A methionine in a proline-rich loop stands out at this site on a biotin/lipoyl-containing protein from Dokdonia. Nearby lie a strand bearing glutamates and a second loop carrying an arginine. The partner is a 94-residue minibinder. All structures and effects on binding described here are computed, and none has been measured in a laboratory.

Target sequence: MSSPNIITFKCPPGMNADDSVTVDKLTITLNQKVKKGQLLAILSSGNYEVEITAESDGIITELLIEEDQILHRNDIMWKIKTINIAN

Starting binder: SKSFLDLSPKEAKSLFRSFIKEAKKQGEPEIAEVLSLVLDEDSIKENKEELKESLEKLIDKAKEKGQKRYARVLVIAYYFLNPNMRVRPKKDSQ

Predicted complex (target, then binder):
């Protein structure tokens, strides 16, 4: 099998002109195991929310944000080490 | 349902087709081209990351030019390519 992958997740584009978003809810902690489809965070941008779910099973190896933090596009939010067994 | 960002995949594709026509009429061929590629499954499979980068550039340009409707539809297209990031309107009671 290939080495486990580390996926860096960056703040997506916001809905307002200045492209800022706020972390409304953060449901994960450092070293937490997550499953594909599990809610990780809710961001807000203007009158809209962005729900972010896990793309794969994995472990939160870095968590660089906290609730109520103001983010801009491409700010690194977390890193996930994926748990894949592809033999 | 009345919000651009509370759209089913079918409704999102319909919105993209509408804006492709508008973009062509308004002299915005780059926006029309990118939205056309978002509707093309083969282009998505082959060039997803390049398409996301093109969307990011056009979002920035639209915001800088004050083109709020184009910026919004392009952001919707960005999230359409990233289904793990779902956008919805906020509710007052939540």
């Amino acid at each position: 099998m290939s080495s486990p992958n580390i996926i860096t997740f960056k703040c997506p584009p916001g809905m307002n002109a200045d492209d800022s978003v706020t972390v409304d809810k953060l449901t994960i902690t450092l070293n937490q195991k997550v499953k594909k489809g599990q809610l990780l965070a809710i961001l807000s941008s203007g009158n809209y929310e962005v729900e972010i779910t896990a793309e794969s099973d994995g472990i939160i190896t870095e968590l660089l944000i906290e609730e109520d933090q103001i983010l801009h596009r491409n700010d690194i939010m977390w890193k996930i080490k994926t748990i894949n067994i592809a033999n | 349902s009345k919000s651009f960002l509370d759209l089913s995949p079918k409704e999102a594709k319909s919105l993209f087709r509408s804006f492709i026509k508008e973009a062509k009429k308004q002299g915005e061929p780059e926006i029309a081209e990118v939205l056309s590629l978002v509707l093309d499954e083969d282009s998505i499979k082959e060039n997803k990351e390049e398409l996301k980068e093109s969307l990011e550039k056009l979002i920035d340009k639209a915001k800088e030019k004050g083109q709020k409707r184009y910026a919004r539809v392009l952001v919707i297209a960005y999230y359409f390519l990233n289904p793990n990031m779902r956008v919805r309107p906020k509710k007052d009671s939540q």

The starting binder pairs a short strand with target residues Glu49 to Thr53, while its third and fourth helices meet the target loop from Pro12 to Ala17. Every change is made in the binder, and each mutant is built on and compared with the best design so far, initially the starting sequence.

Binder Ser3, in a loop near the N-terminus, only grazes target Tyr48. Does p.Ser3Gly make a better or a worse binder in the model?

Prediction: Neither; it stays comparable, and Ser3 is kept. Glycine makes no lasting contact with the target, which suggests that the serine's light touch contributes little.

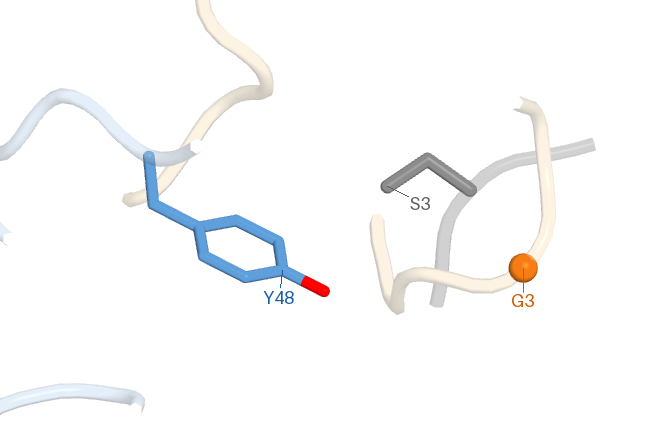
The p.Ser3Gly change beside target Tyr48, with the old side chain in gray, the new residue in orange and the target in blue. The close-ups each come from a single predicted structure, whose polar contacts are dashed; only those that persist from model to model count as bonds in the text.

Binder Asp60, in helix 3, forms a salt bridge with target Arg73 but lies near the like-charged Asp19. Binder Asn84, in a loop, hydrogen-bonds to target Thr53 and rests against Glu55, while binder Arg86 pairs its backbone with target Glu51. How do p.Asp60Ile, p.Asn84His and p.Arg86Glu together affect predicted affinity?

Prediction: There is no discernible effect, and none is adopted. Ile60 leans on target Arg73 without a salt bridge. His84 gives up the side-chain bond to target Thr53 but gains one to Glu55. Glu86 keeps the strand pairing while bringing negative charge near target Glu51. Gains and losses may cancel.

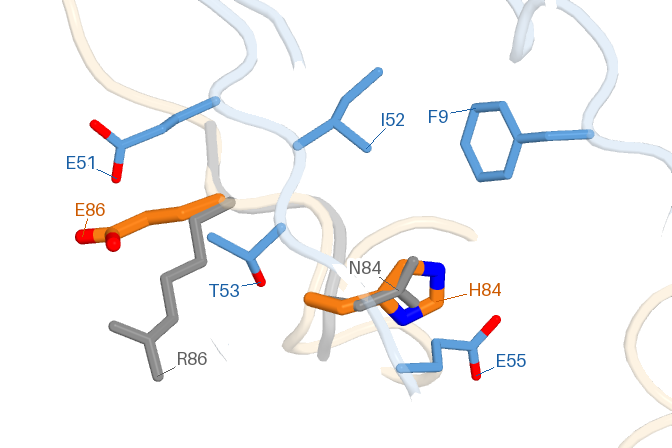
The p.Asn84His and p.Arg86Glu changes with target Glu51, Thr53 and Glu55.

Binder Asn84 holds target Thr53 through both its backbone and its side chain. Is p.Asn84Leu alone expected to impair binding?

Prediction: Yes, binding is impaired, so Asn84 stays. Leucine preserves the backbone bonds and the contact with target Glu55, but its side chain cannot hydrogen-bond. The histidine also lacked the side-chain bond to Thr53, so the likelier problem is a greasy group in polar surroundings.

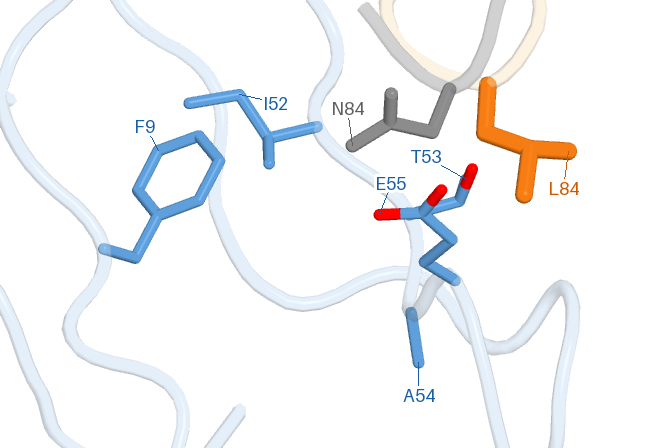
The p.Asn84Leu change with target Phe9, Thr53 and Glu55.

Binder Arg72, in helix 4, brushes target Tyr48. Would you expect p.Arg72Asp to give a better or a worse binder?

Prediction: Neither, and the change is set aside. Aspartate has no persistent contact with the target. Tolerance of a charge reversal suggests that this position is peripheral.

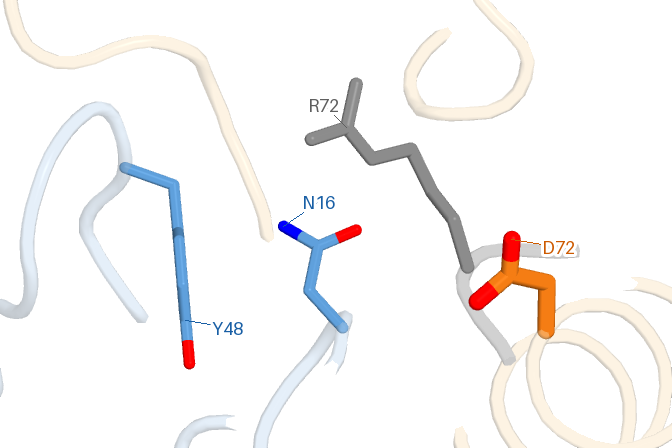
The p.Arg72Asp change with target Asn16 and Tyr48.

Binder Lys63, in helix 3, hydrogen-bonds to the backbone of target Gly14 and Asn16, touches Ala17 and forms a salt bridge with Asp19. What does p.Lys63Arg do to modelled affinity?

Prediction: Affinity increases, and this mutant becomes the best design so far. Arg63 bonds to the backbone of target Gly14 and Met15 and lies along Asn16 and Ala17, while binder Tyr78 gains contact with target Pro12. The salt bridge disappears, so the benefit may come from a long side chain fitting the loop more closely.

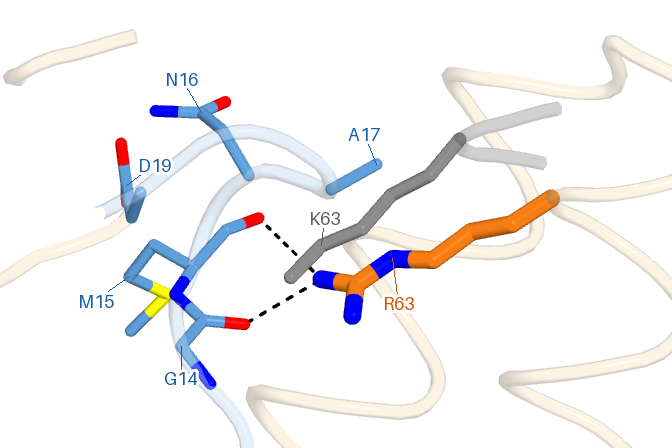
The p.Lys63Arg change with target Gly14 to Ala17 and Asp19.

Binder Asn84 still bonds to target Thr53 and sits against Glu55. Does p.Asn84Glu impair predicted binding?

Prediction: No; binding is left intact, though without a gain, and Asn84 remains. Glutamate keeps the backbone bonds, loses the side-chain bond and puts a like charge near target Glu55. Taken with the leucine result, this suggests that polarity matters more here than any particular side-chain bond.

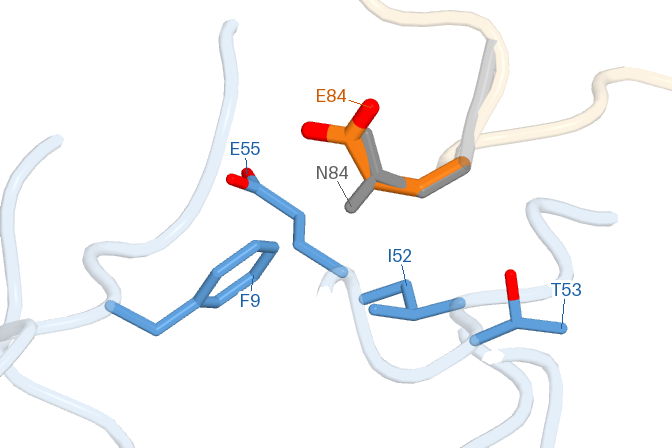
The p.Asn84Glu change with target Phe9, Thr53 and Glu55.

Binder Val75, in helix 4, nestles against target Met15. Is the p.Val75Ala mutant modelled as a better or a worse binder?

Prediction: A worse binder, so valine is retained. Alanine still reaches target Met15, but contacts shift elsewhere: binder Met85 leaves target Ile52, and binder Lys90 loses its hydrogen bond to target Ser44. Valine's bulk may help seat the binder as a whole.

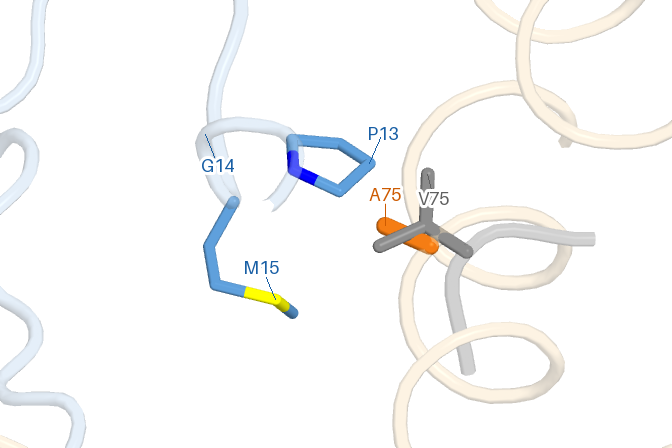
The p.Val75Ala change with target Pro13, Gly14 and Met15.

Binder Arg63 follows the target loop from Gly14 to Ala17, hydrogen-bonding to its backbone. What is the computed effect of p.Arg63Met on affinity?

Prediction: No discernible effect, and arginine stays. Methionine lacks those hydrogen bonds but contacts target Ala17 and Asp18, and binder Val75 now reaches Ala17 too. A long, flexible side chain can apparently compensate through packing, so positive charge seems dispensable.

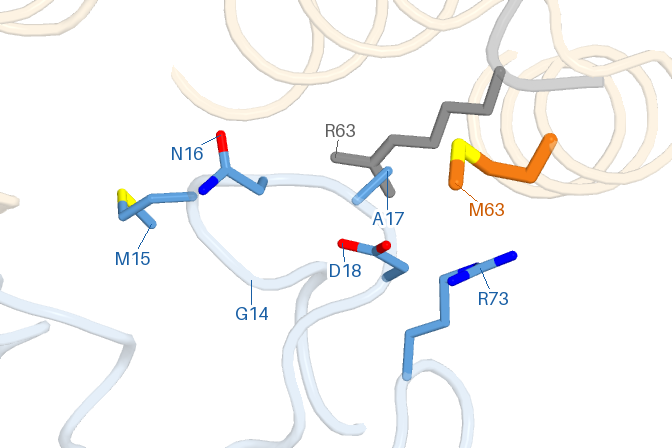
The p.Arg63Met change with target Gly14 to Asp18.

Binder Tyr79, in helix 4, lies against target Pro12, Met15 and Val50 and bonds to the Pro13 backbone. Binder Arg72 now has no regular partner, and binder Asn82, in a loop, skims target Glu55. Are p.Arg72Glu, p.Tyr79His and p.Asn82His together predicted to impair binding?

Prediction: Yes, and all are dropped. His79 keeps the backbone bond but loses target Met15, which Glu72 only grazes, and His82 makes no stable contact. Binder Met85 shifts from target Ile52 to Val50. Poorer coverage of the methionine by a smaller, more polar ring is a plausible cause, although no change is isolated.

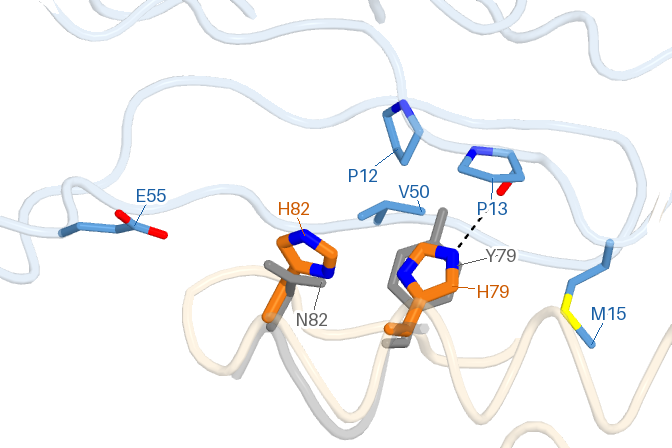
The p.Tyr79His and p.Asn82His changes with target Pro12, Pro13, Met15, Val50 and Glu55.

Binder Asp60 reaches from helix 3 to form a salt bridge with target Arg73. Should p.Asp60Glu yield a better or a worse binder in the model?

Prediction: A better binder, and it becomes the best design so far. Glutamate keeps the salt bridge and also lies against the arginine, probably thanks to its extra methylene. The gain comes despite binder Val75 easing away from target Met15, and binder Tyr79 from target Val50.

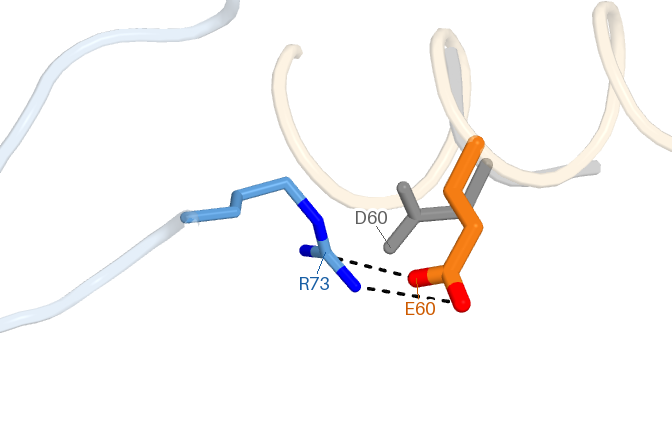
The p.Asp60Glu change with target Arg73.

Binder Pro89, in the strand, has only glancing contact with target Asn47, Tyr48 and Glu49. How does predicted affinity respond to p.Pro89Leu?

Prediction: It shows no discernible shift, and proline is kept. Leucine settles more firmly against target Asn47 and Tyr48, yet added contact at this end of the strand seems to count for little.

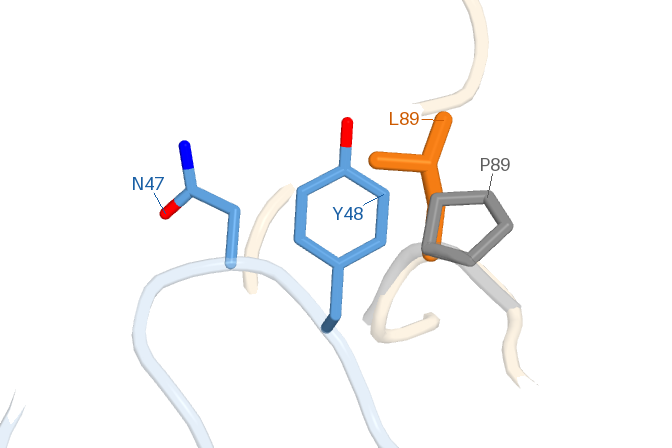
The p.Pro89Leu change with target Asn47 and Tyr48.

Binder Met85, in the strand, fits among target Phe9, Pro12 and Ile52. Binder Tyr70, in helix 4, and Asn82 currently have no lasting target contacts. Do p.Tyr70Leu, p.Asn82Arg and p.Met85Gln together impair modelled binding?

Prediction: Yes, severely, and the mutant is discarded. Gln85 retains only target Phe9, Leu70 stays out of contact, and Arg82 gains a salt bridge with target Glu55. A polar amide in a hydrophobic patch is the leading suspect, but the other changes could contribute, for instance by disturbing the binder's fold.

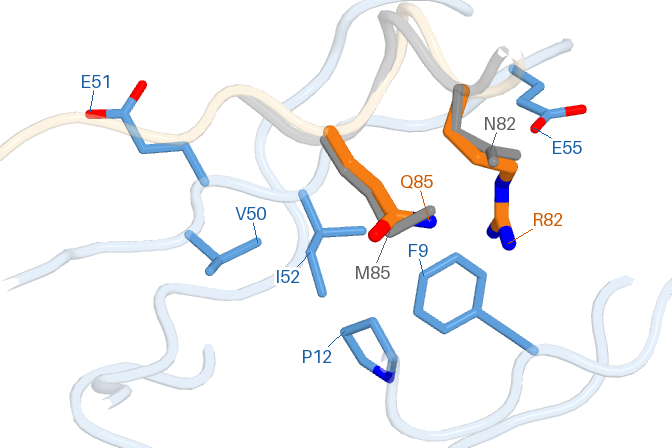
The p.Met85Gln and p.Asn82Arg changes with target Phe9, Pro12, Ile52 and Glu55.

Binder Lys48, in helix 3, forms a salt bridge with target Glu55, and binder Val75 lightly meets target Gly14 and Met15. Binder Arg88 pairs its backbone with target Glu49 and its charge with Glu51. Would you expect a better or a worse binder from p.Lys48Met, p.Val75Phe and p.Arg88Phe together?

Prediction: A far worse binder, so none is carried forward. Both salt bridges vanish, although Phe88 keeps the backbone pairing. Phe75 presses on target Gly14 and Met15, while binder Ile59 loses target Pro13 and binder Tyr79 loses target Met15. Lost charge pairing and crowding by the Phe75 ring are both plausible, and this mutant cannot separate them.

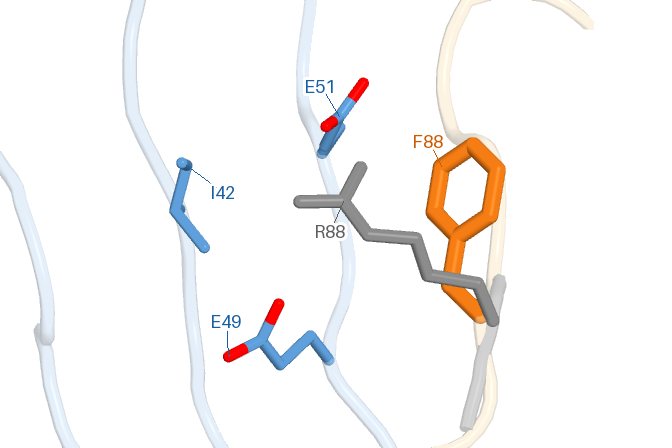
The p.Arg88Phe change with target Ile42, Glu49 and Glu51.

Binder Arg63 bonds to the backbone of target Gly14 and Met15 and rests along Asn16 and Ala17. What effect is p.Arg63His expected to have on affinity?

Prediction: Affinity decreases, and arginine is retained. Histidine contacts only target Ala17. Methionine lost the same hydrogen bonds without penalty, so the likely shortcoming is a shorter, stiffer side chain that cannot follow the loop.

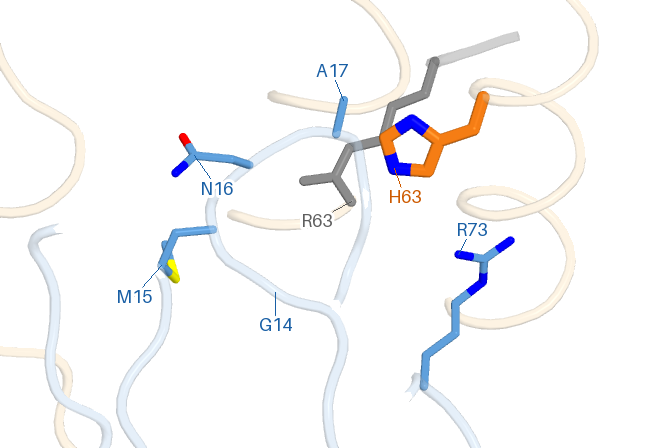
The p.Arg63His change with target Gly14 to Ala17.

Binder Lys90, just past the strand, hydrogen-bonds to target Ser44, pairs its backbone with Asn47 and lies across Tyr48 and Glu49. Does p.Lys90Arg impair binding in the model?

Prediction: No; binding is left about the same, and lysine stays. Arginine covers the same surface and trades the bond to target Ser44 for one to the Gly46 backbone. Either long, basic side chain seems to serve.

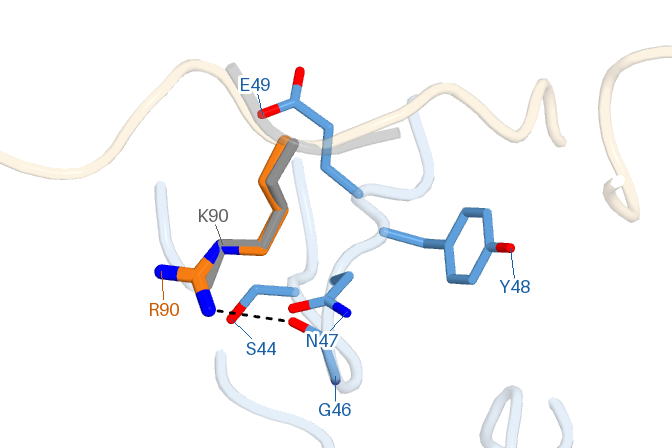
The p.Lys90Arg change with target Ser44 and Gly46 to Glu49.

Binder Arg86 meets target Glu51 through backbone pairing. On its own, is p.Arg86Glu predicted to make a better or a worse binder?

Prediction: Neither, and it is not adopted. The pairing survives, and the like charge near target Glu51 carries no evident cost. This position probably contributes mainly through its backbone.

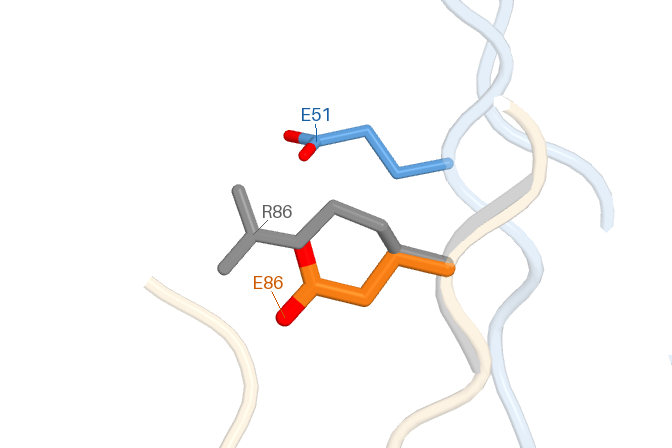
The p.Arg86Glu change with target Glu51.

Binder Glu56, in helix 3, now only brushes target Pro13 and Asn74. Binder Lys57 and Ser93, the latter in the tail, make no sustained target contact. How do p.Glu56Ser, p.Lys57Asp and p.Ser93Ala together affect computed affinity?

Prediction: Affinity increases, and all three enter the best design so far. Ser56 hydrogen-bonds to target Arg73 and Asn74, and Asp57 adds a salt bridge with Arg73. Ala93 stays clear of the target, and binder Tyr79 loses target Pro12. A richer polar network around the arginine is the likely explanation, though no single change can be credited.

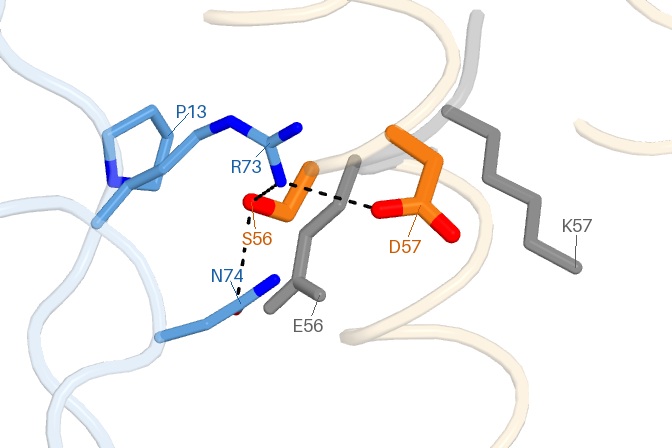
The p.Glu56Ser and p.Lys57Asp changes with target Pro13, Arg73 and Asn74.

Binder Phe4, in the N-terminal loop, touches target Met15. Binder Glu60 forms a salt bridge with target Arg73, and binder Tyr79 covers target Met15 and Val50. Are p.Phe4Tyr, p.Glu60Asn and p.Tyr79Trp together expected to impair binding?

Prediction: Yes, binding is impaired, and the mutant is set aside. Tyr4 loses contact, while Trp79 adds target Tyr48 and a bond to the Pro13 backbone. Asn60 offers target Arg73 only a hydrogen bond, and the salt bridges from binder Asp57 and Lys48 also disappear. Weaker charge pairing may outweigh the new contacts, or the larger ring may shift the binder.

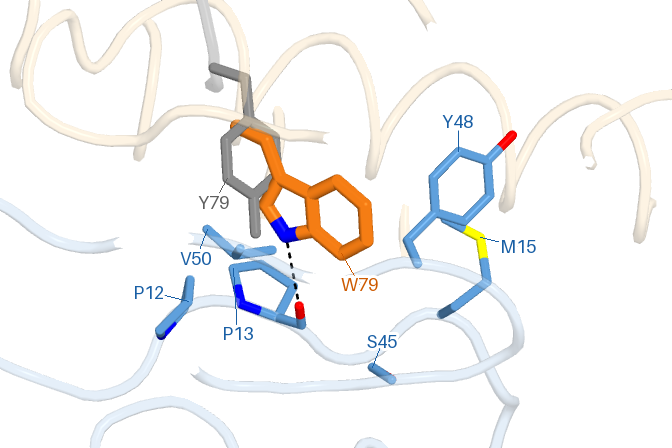
The p.Tyr79Trp change with target Pro13, Met15, Tyr48 and Val50.

Binder Phe4 rests its ring against target Met15. Does p.Phe4Leu give a better or a worse binder in the model?

Prediction: Neither; it stays comparable, and phenylalanine remains. Leucine loses the contact without evident cost, suggesting that the same loss is not what hurt the previous mutant.

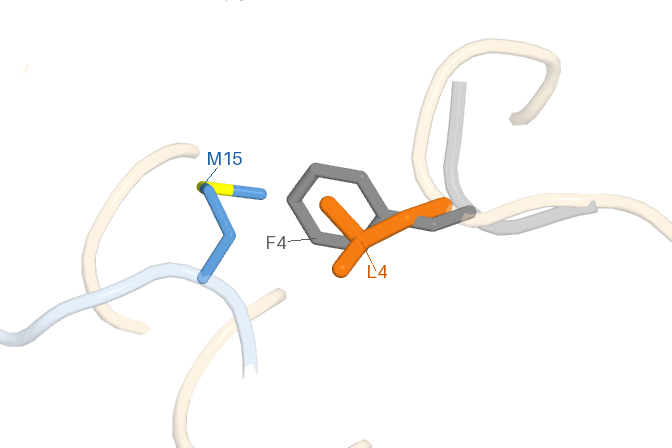
The p.Phe4Leu change with target Met15.

The best design overall carries p.Glu56Ser, p.Lys57Asp, p.Asp60Glu, p.Lys63Arg and p.Ser93Ala. It is predicted to bind far better than the starting design, and its interface is modelled with confidence.

Final binder: SKSFLDLSPKEAKSLFRSFIKEAKKQGEPEIAEVLSLVLDEDSIKENKEELKESLSDLIEKAREKGQKRYARVLVIAYYFLNPNMRVRPKKDAQ

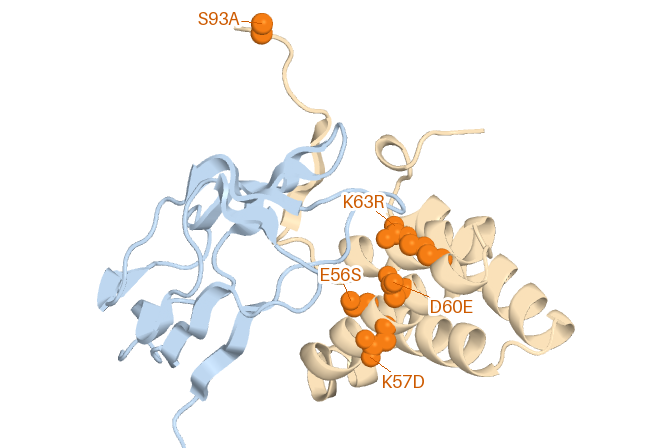
The whole final complex, with the target in pale blue, the binder in pale orange and the side chains that differ from the start as orange spheres.

The predictions favor a binder that pairs its backbone with the target from Asn47 to Thr53 and covers the neighboring hydrophobic surface. Binder Met85 meets target Phe9, Pro12, Val50 and Ile52, binder Tyr79 and Val87 cover target Met15, and binder Ile59 and Tyr78 meet target Pro13. Valine is the preferred size among those tried at binder position 75. Position 63 does best with a long, flexible arginine or methionine, position 84 with a polar side chain, and position 90 with either lysine or arginine.

Around target Arg73, the predictions favor acidic and hydrogen-bonding partners: binder Glu60, together with Ser56 and Asp57. The favored design also keeps binder Lys48 and Arg88 opposite target Glu55 and Glu51. Binder positions 3, 4, 72, 86 and 89 tolerate the single changes tried.

The predictions argue against histidine at binder position 63, alanine at 75 and leucine at 84. With less certainty, because the changes come in groups, they also argue against glutamine at 85, phenylalanine at 75, replacing Tyr79, and stripping away several salt bridges at once.